A tryptophan on a helix was the most distinctive residue of this site on 2-amino-4-hydroxy-6-hydroxymethyldihydropteridine pyrophosphokinase from Bacteroidales, the target of an antibody Fv. Every structure and binding verdict here came from computation, not from experiment.

Target sequence: MHTQDISVVLSLGSNCGDRERSVGEAMTWLSGILGDYMESEIYETLPVGHSGANYMNAVVSGSYPGSLSDLEMACKEYERSCGRDEESRREKRVPVDVDIVMADGEILRSRDYACSFFQQGYRQLTDNEKAGR

Starting Fv: VH: EVQLQESGPSLVKPSQTLSLTCSVTGDSITNGLWSWIRKFPGNKLEYMGYIKNNGVTGYHPSLKSRISITRDTSKNQYYLQLNSVTTEDTATYYCASSYNFVWGAGTTVTVSS VL: DIVLTQSPATLSVTPGDSVSLSCRASQSVVRLLHWYQQKSHESPRLLIKYADKLESGIPSRFSGSGSGTDFTLSINSVETEDFGMYFCQQNFLPLATFGGGTKLEIK

Co-folded model of the target and the binder:
């Protein structure tokens, strides 16, 4: 039912530890809970403002049969389970971020949406949709 | 509609390799996450592992030394291999799609000499 | 790994009774908790997904509730076809886990 499922686009990033593995594991998590799942490759970016370590990033999309607030809570809990806490925030370490950038075609995080770390992956998803995937 | 069907032997001897095939129709196995699950006598379910849209696998830690999940995207099939089986591997084996919550009919495998 | 503990192990009831089955997770799974029914010699049948979403084709006497670590499957006015095994499952982590099950049987 379309009225019960929300279409989402999420941004993933990690700047510490085994960054690629962390992003890949988060993508695997999302691939098991989102319908019509699509993903970008994992790619490296400079941090915004060029301070701190480089990120590994990816963008994924799909449908979620719960509410947006439920998915936001799940993403926050996933981040916490991967080591995101007050100490990591203070030290500007991002074990993994999982952020909902778009929902049902609307941009929820306009600053993130505009950034190259999101657009690089998002472009891969929109190119795949045009190719009929 | 997505449909899954397991196939393979119903009887395997101890120490041999159990090999099963899951044939999928109605969706591509390159979409989402595809699983193997088994039910033991006594009604205990064990999630064995998965193969992801891009071919990456994950396995239950207790099985990691003996399990392999592979696929053939041109046939839209994915496979279970479980090496060095014992009678404790006697179970009904299911393939399943995680995001569609669809299970195959199951195939019962007995490990006996 | 996330351990799911179901209780009671067995629940004996008369048709027409209303019942609740419990599933507790060893850590938060938010709402990524699903309920299945399984009868002898059949595949598991999805009843409830994402804690409280009734699957299409499942009778409205089934409902789910809960969030975090504590979840409940409720059956309002049990019917004779409802007897069998009930399992909860989480997929908050990529390697899913199942509860040990609750057997619903006729008294």
């Amino acid at each position: 039912m379309h009225t019960q499922d929300i279409s989402v686009v999420l941004s993933l990033g990690s700047n510490c530890g085994d960054r690629e593995r962390s992003v890949g594991e988060a993508m695997t998590w999302l691939s098991g809970i989102l319908g019509d799942y699509m993903e970008s490759e994992i790619y490296e970016t400079l941090p915004v403002g060029h301070s701190g370590a480089n990120y590994m990033n990816a963008v994924v999309s799909g449908s979620y049969p719960g509410s947006l607030s439920d998915l936001e809570m799940a993403c926050k809990e996933y981040e916490r389970s991967c080591g995101r806490d007050e100490e990591s925030r203070r030290e500007k370490r991002v074990p993994v971020d999982v952020d909902i950038v778009m929902a049902d075609g609307e941009i929820l995080r306009s600053r993130d949406y505009a950034c190259s770390f999101f657009q690089q992956g998002y472009r891969q998803l929109t190119d795949n949709e045009k190719a009929g995937r | 509609e997505v449909q899954l069907q397991e196939s393979g032997p119903s009887l395997v001897k101890p120490s041999q390799t159990l090999s099963l095939t899951c044939s999928v129709t109605g969706d591509s196995i390159t979409n989402g996450l595809w699983s193997w699950i088994r039910k033991f006598p006594g009604n205990k379910l064990e999630y064995m592992g998965y193969i992801k849209n891009n071919g990456v696998t994950g396995y239950h830690p207790s099985l990691k030394s003996r399990i392999s999940i592979t696929r053939d995207t041109s046939k839209n099939q994915y496979y279970l291999q479980l090496n060095s089986v014992t009678t404790e591997d006697t179970a009904t084996y299911y393939c399943a799609s995680s995001y569609n919550f669809v299970w195959g009919a199951g195939t019962t495998v007995t490990v006996s000499s | 790994d996330i351990v799911l503990t179901q209780s009671p192990a067995t629940l004996s009831v008369t048709p027409g009774d209303s019942v609740s089955l419990s599933c507790r997770a060893s850590q938060s799974v938010v709402r990524l908790l699903h309920w299945y029914q399984q009868k002898s010699h059949e595949s598991p049948r999805l009843l409830i997904k994402y804690a409280d979403k009734l699957e299409s084709g499942i009778p409205s006497r089934f409902s789910g509730s809960g969030s975090g670590t504590d979840f409940t499957l409720s059956i309002n006015s049990v019917e004779t076809e409802d007897f069998g095994m009930y399992f909860c499952q989480q997929n908050f982590l990529p390697l899913a886990t199942f509860g040990g099950g609750t057997k619903l049987e006729i008294k």

Numbering ran sequentially along each chain; below, antibody residues carry VH or VL and target residues have no prefix. In the starting model, VL L32 and VL F92 lay against the tryptophan, W29. VL also covered the helical stretch from D70 to Y78, while VH met T28, G32 and the loop from L34 to E39. Each design was made from, and compared with, the best so far, called the reference.

## Design 1: VH 98, VL 30 and 32

VH S98->V + VL V30->L + VL L32->Q was expected to be a far weaker binder than the start. VL V30 had rested on M73, A74 and E77, VL L32 on W29, and VH S98 had grazed G32. The variant could not be placed reliably, so crowding at the helix or a polar amide against the tryptophan remained only possible causes.

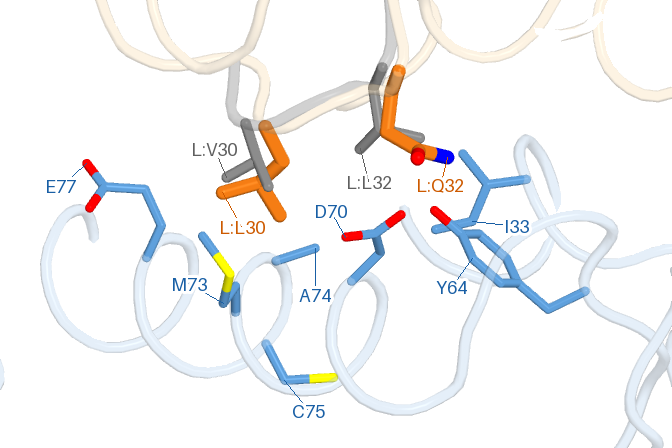
VL V30->L and VL L32->Q laid onto the reference pose near I33, M73, A74 and E77, with old side chains gray, new ones orange and target residues blue. Here and below, any dashes link polar atoms that lie close in one sampled model; the text counts only contacts that most of the models share.

## Design 2: VH 32 and 54, VL 30

VH G32->Y + VH N54->H + VL V30->H was expected to reduce affinity sharply. VH G32 had only brushed S31, and VH N54 E39, whereas VL V30 had sat against the helix. All three gained rings, perhaps too large to fit, but no dependable pose emerged to show this.

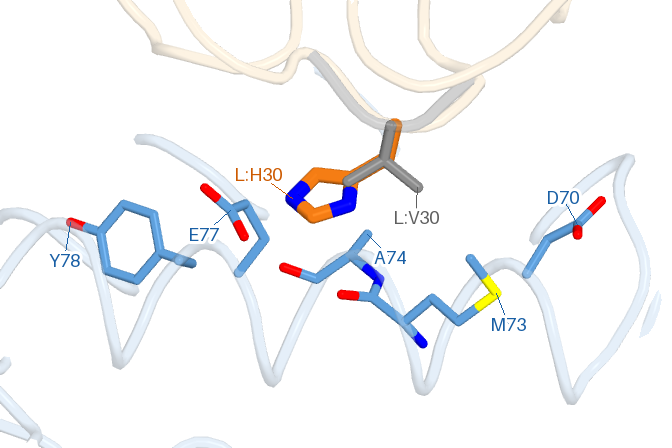
VL V30->H laid onto the reference pose beside M73, A74 and E77.

## Design 3: VL 53

VL K53->I was expected to enhance affinity, and it became the reference. Lysine had lightly touched P65 and G66; isoleucine did the same and also brushed H2. So small a contact change explained little, although a nonpolar side chain plausibly suited the proline ring better than a charged one.

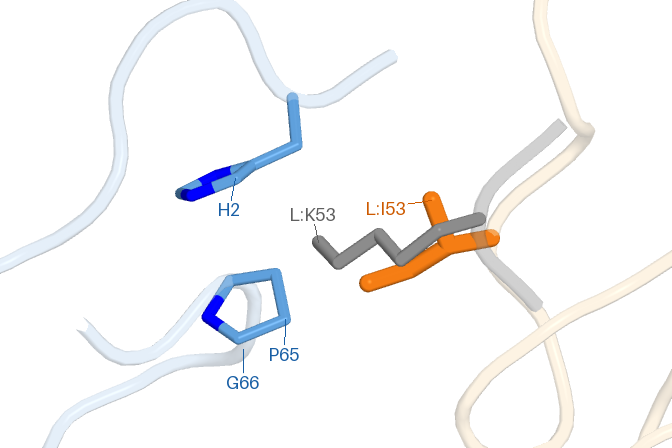
VL K53->I near H2, P65 and G66.

## Design 4: VL 32

VL L32->I was expected to leave affinity about unchanged and was not kept. Isoleucine still lay on W29 and added I33, and VL F92 gained A74, but the backbone hydrogen bond from VL N91 to W29 disappeared. The gains and the loss may have cancelled.

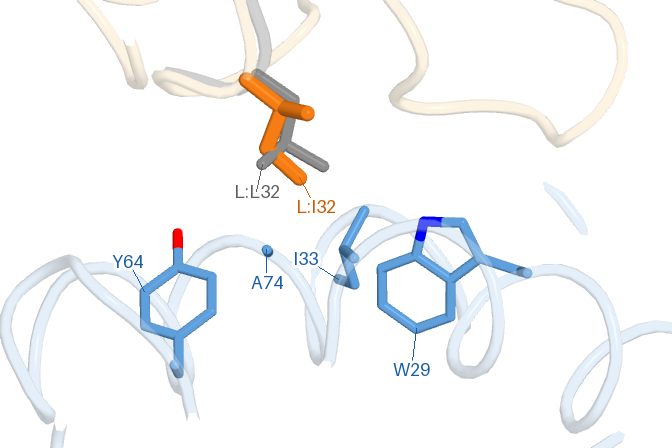
VL L32->I among W29, I33, Y64 and A74.

## Design 5: VH 32, 52 and 98

A much weaker binder was expected from VH G32->S + VH K52->Y + VH S98->A. The tyrosine retained the lysine's packing on M27, T28 and S31, and exchanged its E39 salt bridge for hydrogen bonds to Y37 and E39. The two small residues stayed marginal. VH L33 shifted from G32 to T28 and VH N53 left Y37, suggesting that the ring displaced its neighbours, though no single mutation could be blamed.

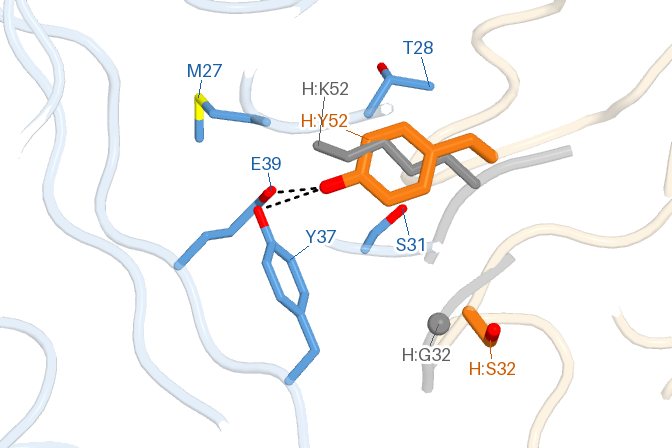
VH K52->Y and VH G32->S with M27, T28, S31, Y37 and E39.

## Design 6: VL 31

VL R31->G was expected to hurt binding. Arginine had lain against D70 and formed a salt bridge with it; glycine made no lasting contact, and VL P94 also lost T28. The likeliest reading was that this aspartate favored a positive partner long enough to reach it.

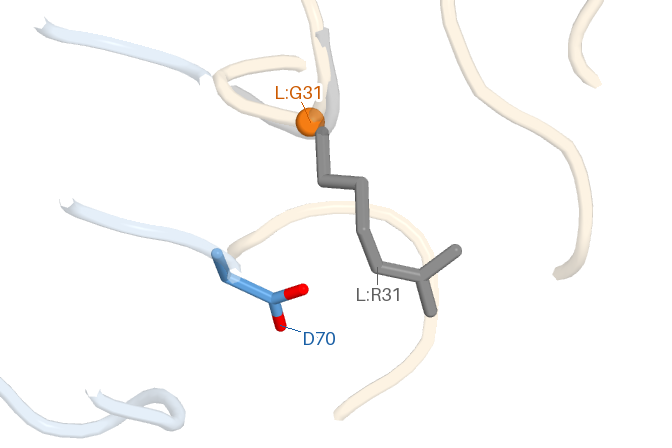
VL R31->G opposite D70.

## Design 7: VL 28

With VL S28->Q, no real change in affinity was expected, and the reference stood. Both side chains met E77, so the longer glutamine found no new partner. The VL N91 hydrogen bond to W29 was lost, again without evident cost.

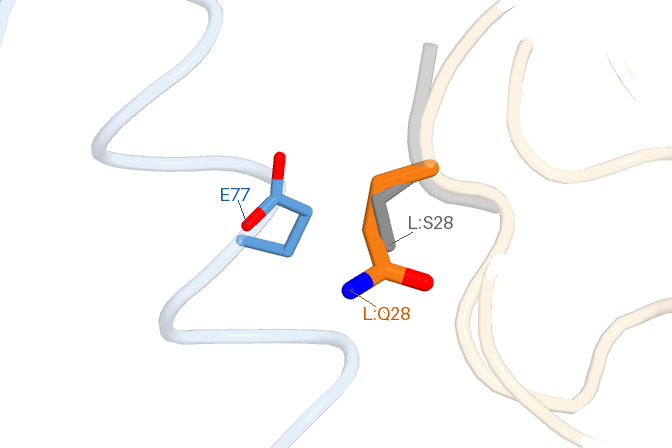
VL S28->Q beside E77.

## Design 8: VL 32, 53 and 93

VL L32->F + VL I53->K + VL L93->Y was expected to be a weaker binder. Phenylalanine left W29 for I33, Y64 and A74, while VL Y50 lost its packing on Y64, VL R31 on D70 and VH K52 on M27. VL Y93 hydrogen-bonded to E25 and leaned on Y78, which leucine had only grazed. The phenylalanine may have crowded its neighbours, but the design also reversed the favorable mutation at VL 53.

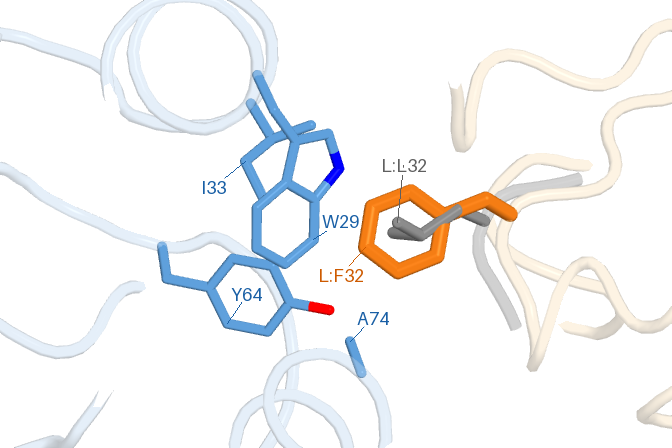
VL L32->F among W29, I33, Y64 and A74.

## Design 9: VH 33, VL 93 and 94

A large loss of affinity was expected for VH L33->F + VL L93->Y + VL P94->E. VH L33 had covered G32, VL P94 had covered T28 and W29, and VL L93 had skimmed W29 and Y78. Added bulk or charge against this helix could have disturbed the fit, but the variant's pose was too uncertain to tell.

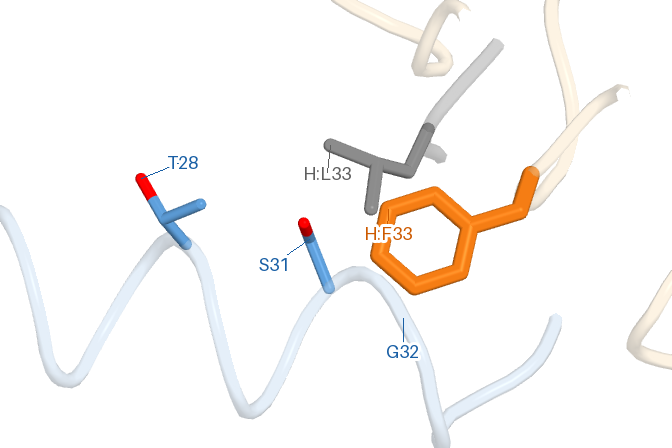
VH L33->F near T28, S31 and G32.

## Design 10: VH 99, VL 53 and 93

VH Y99->K + VL I53->T + VL L93->F was expected to hurt badly. VH Y99 had hydrogen-bonded to D5 and spread over I33, L34 and G35, whereas lysine scarcely reached L34. VL T53 only brushed P65. New packing by VL F93 on Y78 and S81, and by VL F92 on A74, did not compensate. A charge beside the nonpolar loop and the loss of VL I53 were both plausible causes.

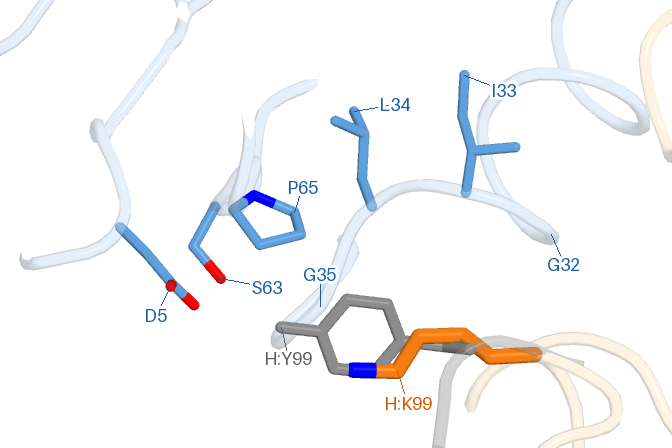
VH Y99->K with D5, I33, L34 and G35.

## Design 11: VH 33, 50 and 99

VH L33->I + VH Y50->R + VH Y99->T was expected to reduce affinity greatly. Isoleucine added S31 to its G32 contact, but arginine hardly met T28, where tyrosine had rested, and threonine only grazed S31, G32 and L34. VH K52 gained a hydrogen bond to T28 and lost M27; VL P94 lost T28, and VL N91 its bond to W29. The contacts did not single out a cause.

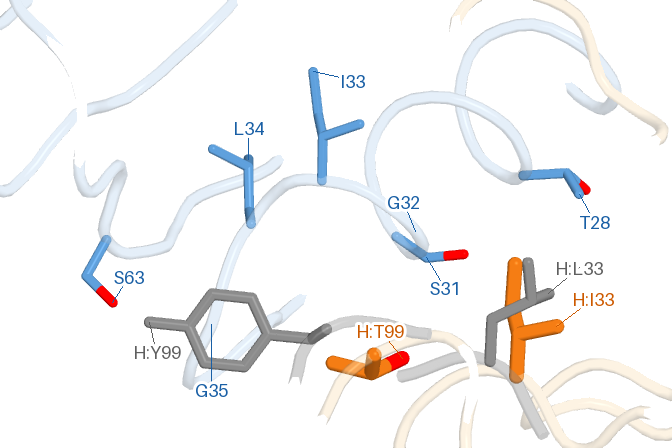
VH Y99->T and VH L33->I near T28, S31, G32 and L34.

## Design 12: VH 52 and 99, VL 31

VH K52->N + VH Y99->Q + VL R31->K was expected to be a stronger binder, and all three mutations joined VL I53 in the reference. Asparagine gave up the lysine's packing and E39 salt bridge for a hydrogen bond to T28. Glutamine surrendered the tyrosine's D5 bond and only skimmed S31, G32 and L34. VL K31 preserved the D70 salt bridge, VL K49 gained P65, and VL N91 lost its bond to W29.

With so much contact lost, the interface offered no clear explanation, and no mutation could take the credit alone. Evidently, neither VH K52 nor VH Y99 was indispensable.

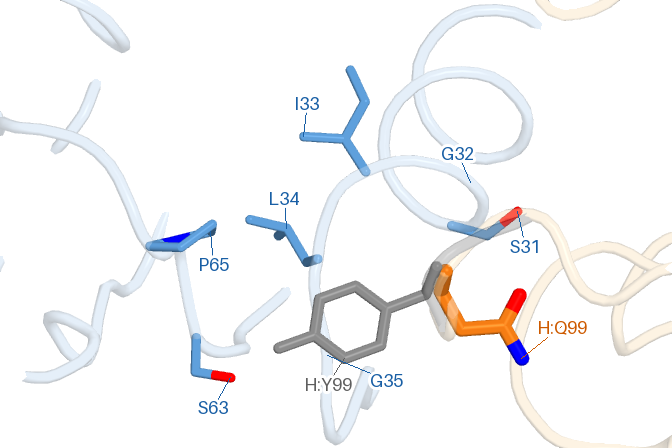
VH Y99->Q beside S31, G32, I33, L34 and G35.

## Design 13: VL 50

VL Y50->R was expected to reduce affinity. Arginine kept the hydrogen bond to the I33 backbone and the contacts with Y64 and P65, but no longer packed against I33, and VL F92 lost S81. This largely nonpolar patch seemed to prefer a flat ring to a flexible, charged chain.

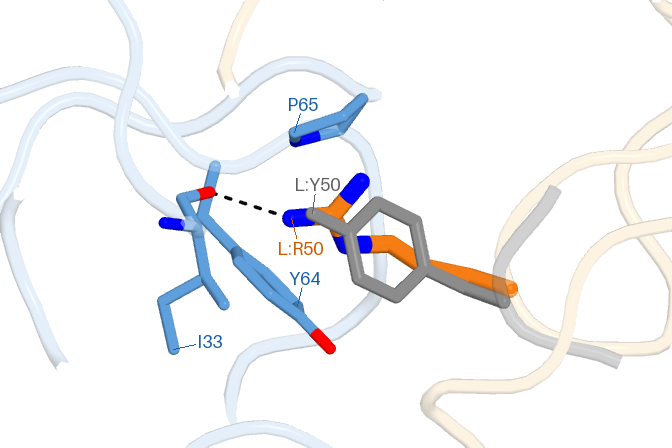
VL Y50->R against I33, Y64 and P65.

## Design 14: VH 99

VH Q99->T was expected neither to help nor to hurt, so glutamine stayed. Threonine replaced glancing contacts with a hydrogen bond to the S31 backbone. Such a bond may bring little when it merely replaces one to water. The result also made this threonine an unlikely culprit in design 11.

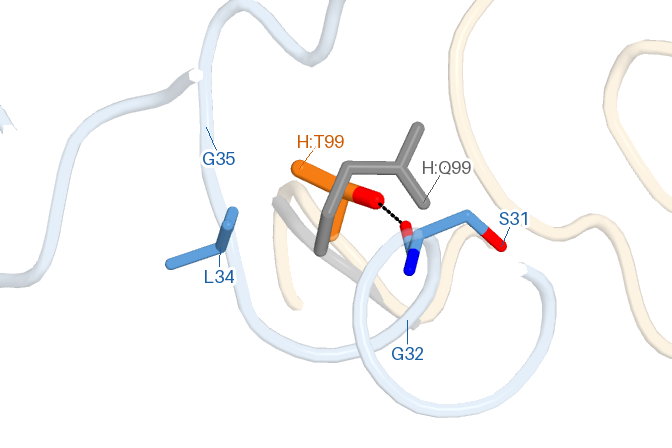
VH Q99->T near S31, G32, L34 and G35.

## Design 15: VH 33

On its own, VH L33->F was expected to give a weaker binder. The ring extended beyond G32 onto T28 and S31, but the hydrogen bonds from VH N52 to T28 and VH N53 to E39 vanished. VL L32 lost its packing on W29 as VL F92 gained it. Extra bulk apparently cost more in neighbouring interactions than it earned locally.

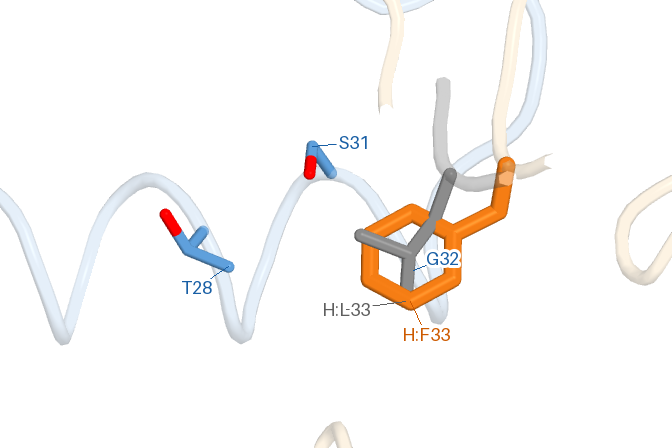
VH L33->F over T28, S31 and G32.

## Design 16: VH 33, VL 50 and 93

VH L33->F + VL Y50->K + VL L93->V was expected to hurt severely. Phenylalanine again spanned T28, S31 and G32, and valine remained peripheral. VL K50 held only P65, abandoning I33 and Y64, while VL K31 lost D70 and VH N53 lost Y37. Gains elsewhere at T28, W29 and A74 fell short. The outcome was consistent with several unfavorable changes adding up.

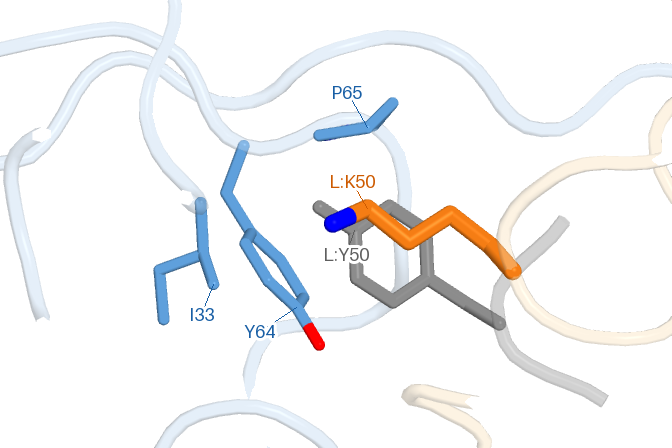
VL Y50->K with I33, Y64 and P65.

## Design 17: VH 50

An about equally strong binder was expected from VH Y50->T, which was not adopted. Tyrosine had rested on T28; threonine made no persistent contact, while VL N91 regained its backbone bond to W29. Either the ring contributed little or the restored bond offset its loss.

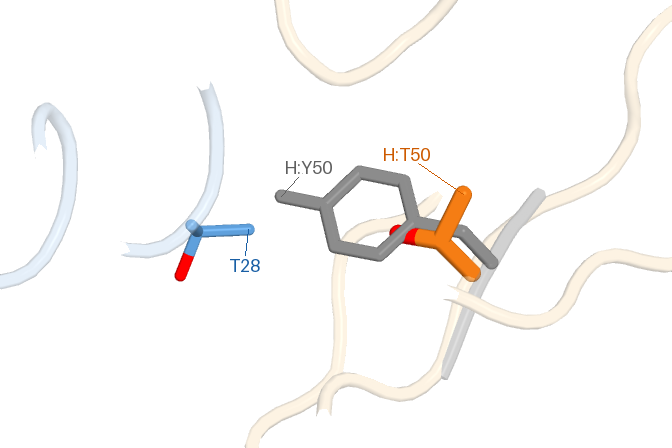
VH Y50->T near T28.

## What the predictions favored

Design 12 was the best overall and was expected to be a far stronger binder than the start. It carried VH K52->N + VH Y99->Q + VL R31->K + VL K53->I, and its interface was modelled with confidence.

Final Fv: VH: EVQLQESGPSLVKPSQTLSLTCSVTGDSITNGLWSWIRKFPGNKLEYMGYINNNGVTGYHPSLKSRISITRDTSKNQYYLQLNSVTTEDTATYYCASSQNFVWGAGTTVTVSS VL: DIVLTQSPATLSVTPGDSVSLSCRASQSVVKLLHWYQQKSHESPRLLIKYADILESGIPSRFSGSGSGTDFTLSINSVETEDFGMYFCQQNFLPLATFGGGTKLEIK

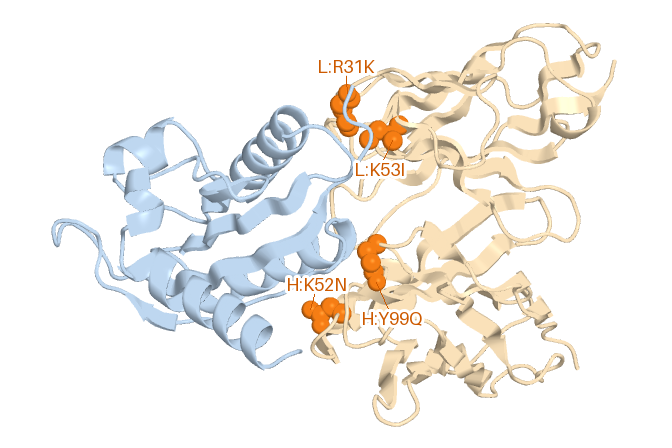
The final complex, with the target pale blue, the Fv pale orange and side chains that differ from the start as orange spheres.

In VL, the predictions favored a positive side chain at VL 31 facing D70, tyrosine at VL 50 against I33, Y64 and P65, and nonpolar isoleucine at VL 53 beside P65. Leucine or isoleucine suited VL 32 on W29. VL V30, VL F92 and VL P94 completed the cover of the helices, although none was varied alone.

In VH, they favored leucine over phenylalanine at VH 33, above G32. The best model used asparagines for hydrogen bonds, from VH 52 to T28 and from VH 53 and VH 54 to E39. VH 99 accepted neutral, polar glutamine or threonine, and VH 50 did not need its ring.

The changes to avoid were removing the partner of D70, putting a positive charge at VL 50, and adding bulk at VH 33. Larger residues at VL 30 were also suspect, though tested only in combination. On this surface, the predictions rewarded side chains that fitted alongside their neighbours more than those that simply touched more of the target.